Q: The target is a SnoaL-like domain-containing protein: MLDDVIARYIQSYNARDIDGMLDCVTDDVVFENISNAGGSMRLDGKDMMRQVAELSGNAFSYRRQRLINVVSGAGKAAAEIEFEGKAAVDLPNGIKAGETVKVRGASFFEFRGNLLCRIADYS

The starting nanobody, numbered sequentially along its chain, is: QLQLVESGGGLVQAGGSMRLSCAASGSIRVDILGWHRQAPGKQRELVAAIDQGGTKYDDSVKGRFTISRDNTKNTVYLQMNSLKVEDTAVYYCARLYYEGVNAHVYWGQGTQVTVSS

A: Every structure and effect on binding here is computed rather than measured, with each verdict resting on how a structure prediction model rates the interface.

Q: What does Q52E do in the binder's CDR2?

A: It is predicted to be damaging. Gln52 rests against target Asp90 and hydrogen-bonds to its backbone. Glutamate stays in contact but loses that bond and brings negative charges together, which probably causes repulsion. The starting design remains the baseline.

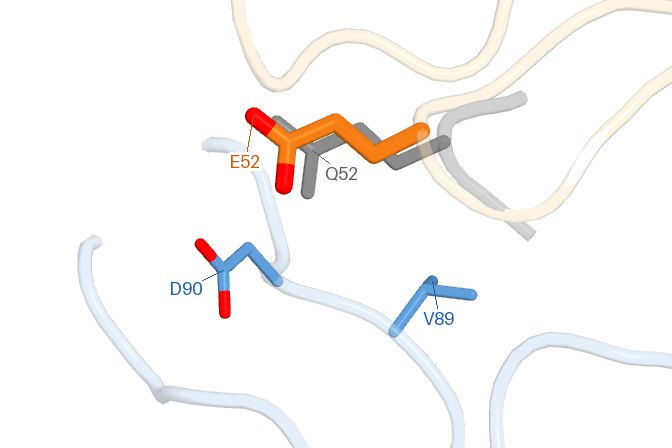
Q52E is shown near target Val89 and Asp90, with the old side chain gray, the new one orange and target residues blue. Here and below, any dashes link polar atoms that lie close in one sampled model; a bond that most other predictions lack is treated as absent in the text.

Q: What about N102S, in CDR3?

A: This swap is predicted to be severely damaging. Asn102 lies against target Asn33 and hydrogen-bonds to target Ser123, whereas the serine variant cannot be placed reliably on the target. Serine may be too small to fill the site.

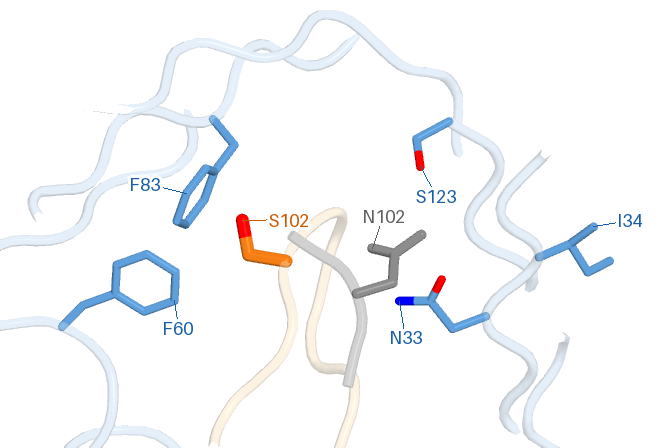
N102S is shown with target Asn33, Phe60, Phe83 and Ser123.

Q: How does V105A, further along CDR3, fare?

A: It is predicted to be tolerated, with no real gain, so valine stays. Val105 nestles against target Met41 and Val52, while alanine only grazes Val52, and some contacts elsewhere drop away. The full bulk of valine seems dispensable.

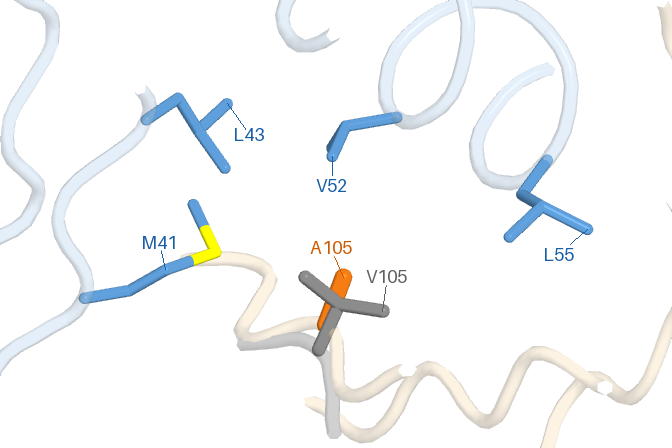
V105A is shown among target Met41, Leu43, Val52 and Leu55.

Q: And G53L, in CDR2?

A: The swap is predicted to be advantageous, and this variant becomes the baseline. Gly53 hardly reaches Val89 in a target loop, but leucine settles against it, plausibly burying more nonpolar surface. Binder Arg29 also gains a salt bridge to target Asp90, and binder Val101 meets target Phe60, though binder Tyr98 loses a backbone hydrogen bond to target Asn93.

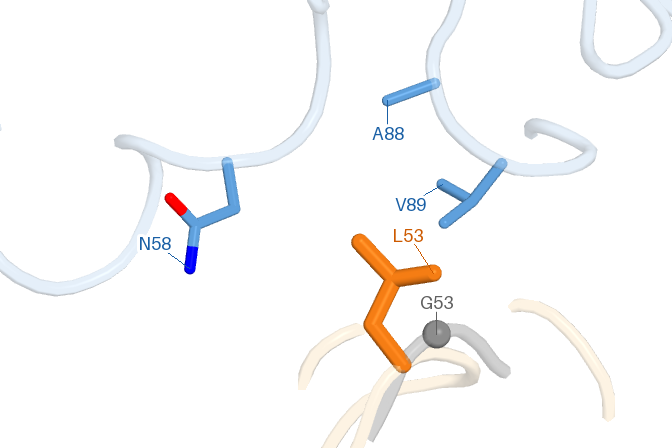
G53L is shown beside target Asn58, Ala88 and Val89.

Q: What happens with R29F in CDR1?

A: That is predicted to be damaging. Arg29 pairs with target Asp90, whereas phenylalanine finds no lasting partner on the target. Losing the positive charge beside that acidic residue is the likely cost, and arginine is kept.

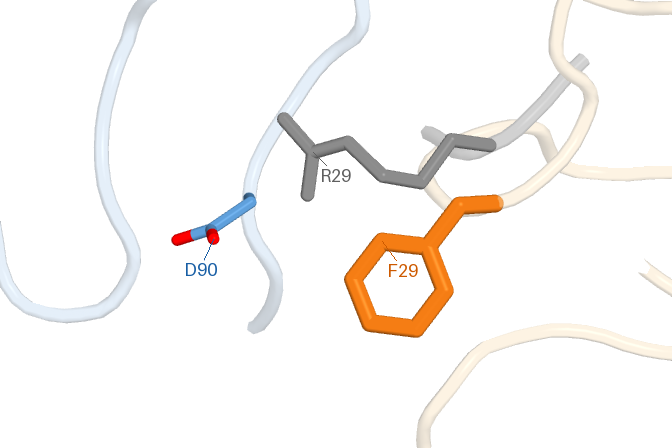
R29F is shown with target Asp90.

Q: Back at position 105, what does V105T do?

A: It is predicted to be highly damaging. Valine contacts target Met41 and Val52, but with threonine no dependable binding arrangement emerges. Threonine is shaped like valine, with a hydroxyl replacing a methyl. Since the smaller alanine is tolerated, polarity in this hydrophobic patch looks like the problem.

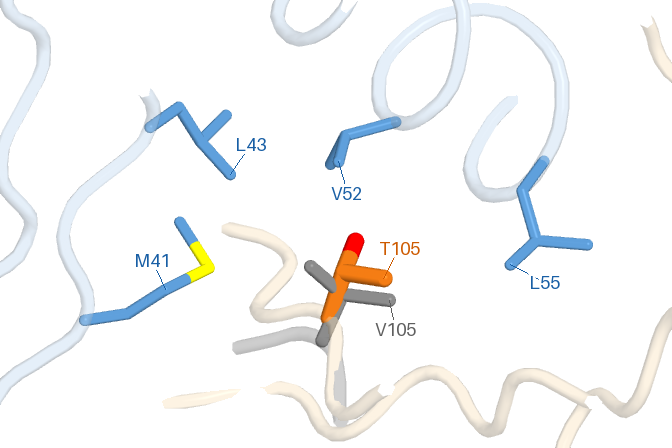
V105T is overlaid on the earlier design's pose, near target Met41, Leu43, Val52 and Leu55.

Q: How about G100P in CDR3?

A: Proline is predicted to be severely damaging. Gly100 only brushes target Asn93 and Ile95, yet the variant has no convincing fit to the target. Such light contacts explain little. The loop may need a backbone shape that glycine allows and proline's ring forbids.

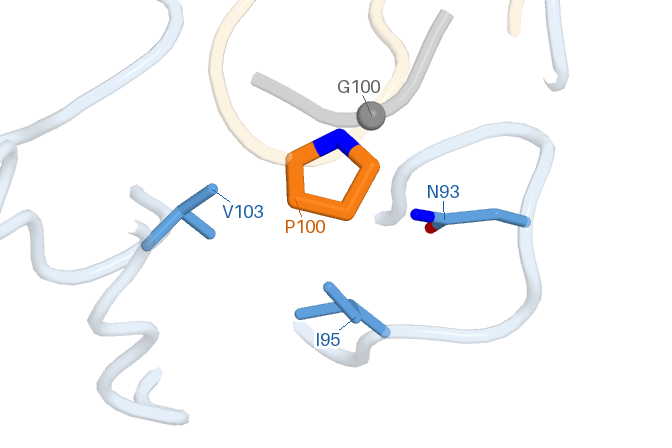
G100P is shown near target Asn93, Ile95 and Val103.

Q: What is the effect of L33M in CDR1?

A: It is predicted to be tolerated, leaving the baseline unchanged. Leu33 only skims target Leu55, and methionine makes no consistent contact, so the position appears peripheral. Elsewhere, binder Leu46 picks up target Leu55 while binder Val30 loses target Leu91.

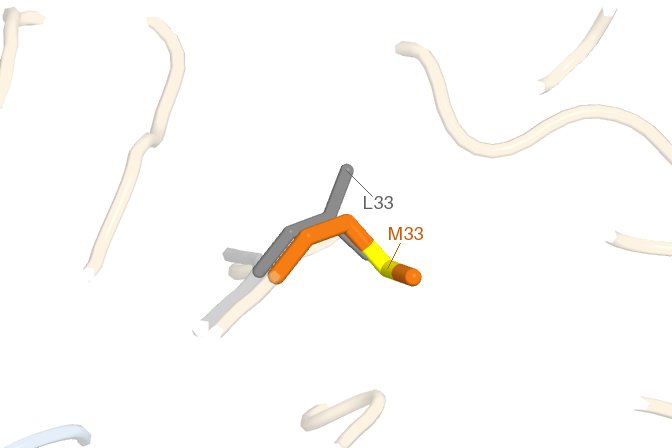
L33M is shown with no target residue close enough to draw.

Q: And Y98A, in CDR3?

A: This variant is predicted to be strongly damaging. Tyr98 lies against target loop residues Ala59, Phe60 and Leu91, and with alanine the binder's placement becomes uncertain. The ring probably anchors these hydrophobic loops across a gap that a methyl group cannot span.

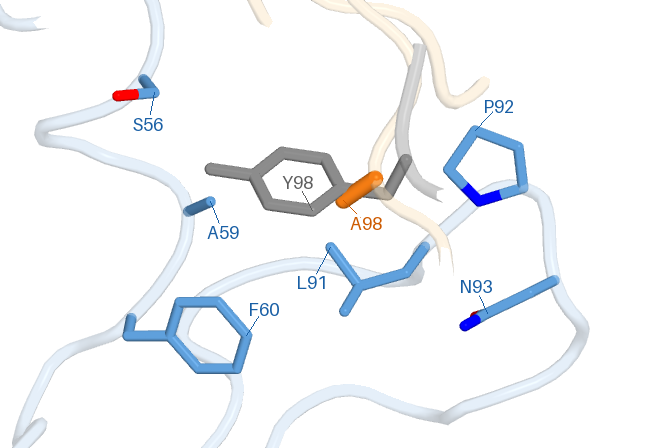
Y98A is shown with target Ala59, Phe60, Leu91 and Pro92.

Q: What does Y98L give at the same position?

A: Leucine is predicted to be damaging, though less so than alanine. It keeps target Leu91 and reaches Leu55, but gives up Ala59 and Phe60. Binder Val30 and Gln52 also lose contacts along the target's Val89–Leu91 stretch. Aliphatic bulk seems only a partial substitute for the ring, so tyrosine stays.

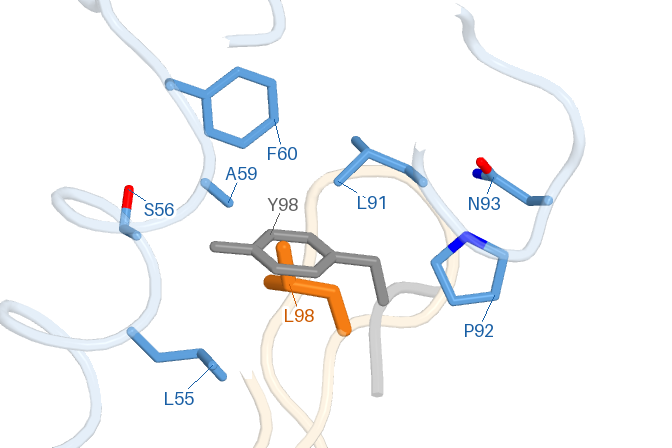
Y98L is shown with target Leu55, Ala59, Phe60 and Leu91.

Q: How does I32Y in CDR1 compare with the baseline?

A: It is predicted to be damaging. Both side chains touch Leu55 on a target helix, but other binder residues suffer: Arg29 loses its salt bridge, Val30 leaves target Leu91, and Lys56 loses its hydrogen bond to the backbone of target Glu54. The larger ring may nudge its neighbours out of place.

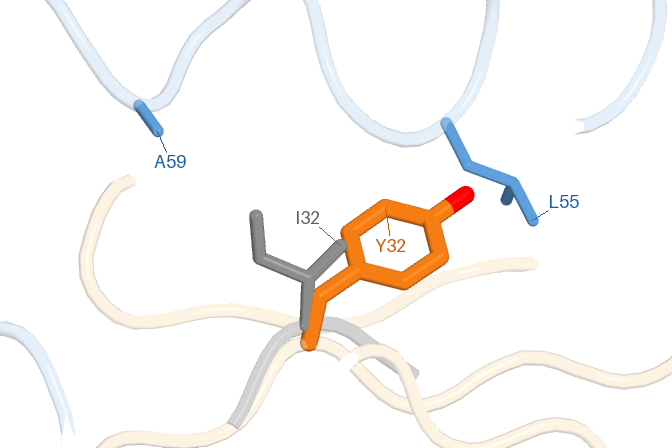
I32Y is shown beside target Leu55 and Ala59.

Q: What about Y97R in CDR3?

A: Arginine is predicted to be advantageous, and it joins G53L in the baseline. Like tyrosine, it leans on target Pro92, presumably through its aliphatic stem. Binder His36 gains contact with target Leu55, but the contacts do not clearly explain the improvement.

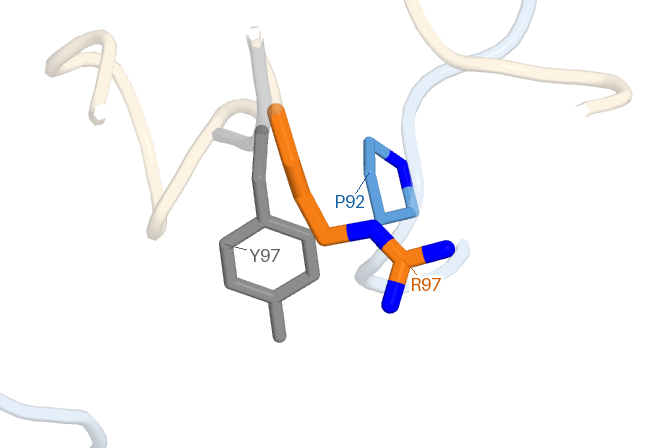
Y97R is shown with target Pro92.

Q: What comes of H104F, in the same loop?

A: The swap is predicted to be damaging. His104 sits against target Asn33, Ser40 and Met41; phenylalanine keeps these and adds Ser35. Meanwhile binder His36 trades its packing against target Gln51 and Leu55 for a hydrogen bond to Gln51. The largely polar surface facing position 104 may suit histidine better.

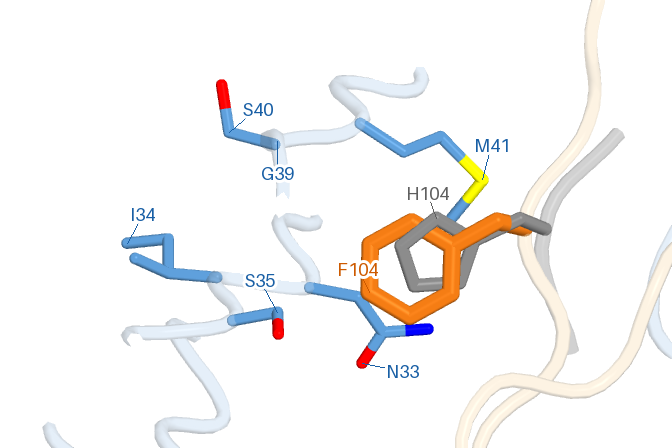
H104F is shown with target Asn33, Ser35, Ser40 and Met41.

Q: And K56R, in CDR2?

A: This one is predicted to be advantageous and is carried into the baseline. Lys56 hydrogen-bonds to the backbone of target Glu54, while arginine also reaches that of Leu55. Its broad guanidinium group likely suits the carbonyls near the helix end. In the binder's framework, Gln43 gains a hydrogen bond to target Asp47, and Leu46 meets target Leu55.

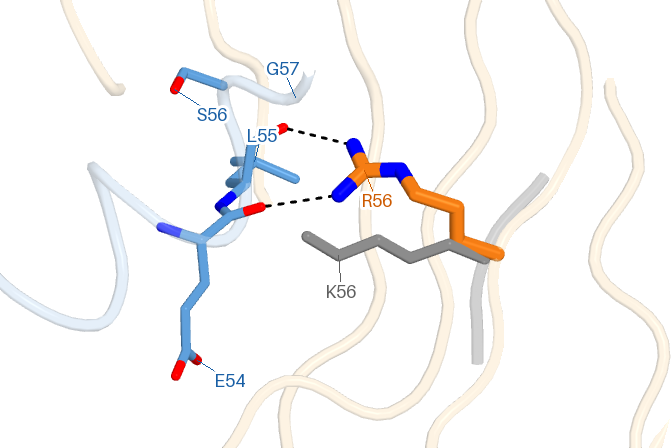
K56R is shown along target Glu54, Leu55, Ser56 and Gly57.

Q: Returning to CDR1, how does L33W fare?

A: Tryptophan is predicted to be tolerated, but is not kept. Like leucine, it makes only glancing contact with target Leu55, and binder Val30 loses target Leu91. Even a large ring apparently finds little to engage here.

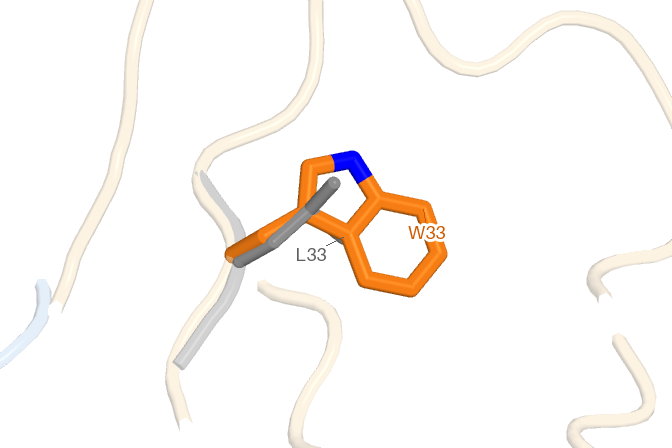
L33W is shown without target residues, as none lies near enough.

Q: What does N102F do in CDR3?

A: It is predicted to be tolerated, and the baseline keeps asparagine. Phenylalanine gives up the hydrogen bond to target Ser123 but lies across target Asn33, Asp121 and Ser123. Together with the serine result, this suggests that filling the site matters more than that particular bond.

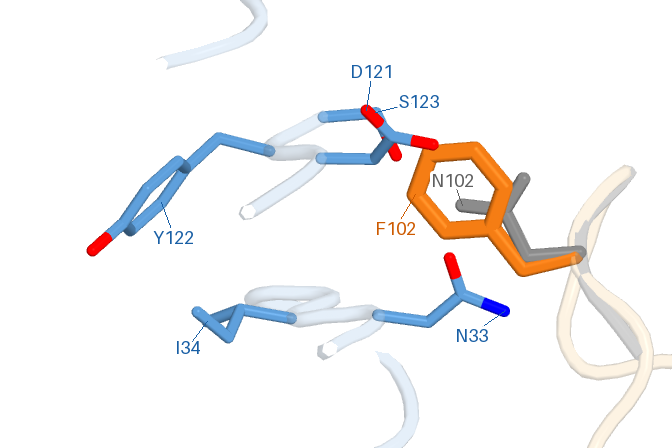
N102F is shown with target Asn33, Asp121, Tyr122 and Ser123.

Q: And V101Y, next to it on the binder?

A: That swap is also predicted to be tolerated and is not adopted. Valine touches target Phe60, Phe83 and Val103; tyrosine retains Phe83 and Val103 and exchanges Phe60 for Gln65. The patch seems to have room for a ring without rewarding it.

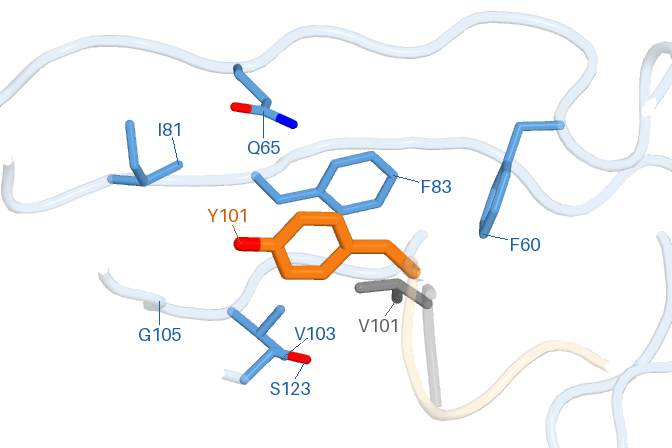
V101Y is shown among target Phe60, Gln65, Phe83 and Val103.

Q: Which variant ranks highest overall?

A: G53L/K56R/Y97R does, with a confidently modelled interface that is predicted to be far better than the starting one.

Its sequence is: QLQLVESGGGLVQAGGSMRLSCAASGSIRVDILGWHRQAPGKQRELVAAIDQLGTRYDDSVKGRFTISRDNTKNTVYLQMNSLKVEDTAVYYCARLRYEGVNAHVYWGQGTQVTVSS

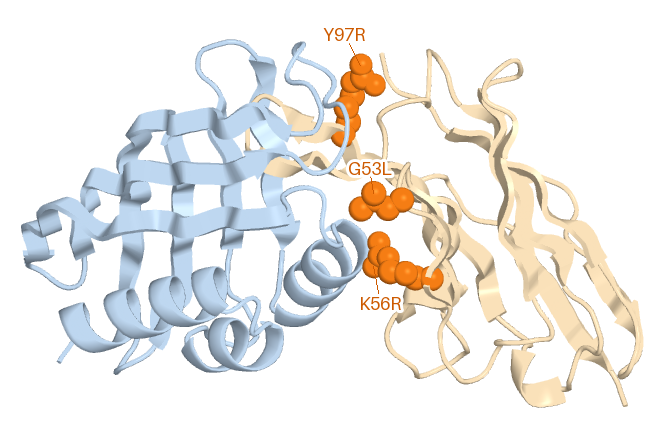
The whole final complex shows the target in pale blue and the binder in pale orange, with the G53L/K56R/Y97R side chains as orange spheres.

Q: What does this target want from a binder?

A: The predictions favor a CDR3 that covers the target's hydrophobic patches, with Tyr98 spanning target Ala59, Phe60 and Leu91, valine or tyrosine at 101, and a small nonpolar residue at 105. That loop also does best with arginine at 97, glycine at 100, histidine at 104 and enough reach at 102, where asparagine or phenylalanine serves.

Around it, they favor Arg29 and neutral Gln52 facing target Asp90, Leu53 against target Val89, Ile32 against target Leu55, and Arg56 donating hydrogen bonds to the helix backbone. Binder position 33 appears permissive.

The changes to avoid most, by these predictions, are alanine at 98, proline at 100, serine at 102 and polar threonine at 105. Less severe but still unfavorable are a negative charge at 52, leucine at 98, tyrosine at 32 and phenylalanine at 29 or 104.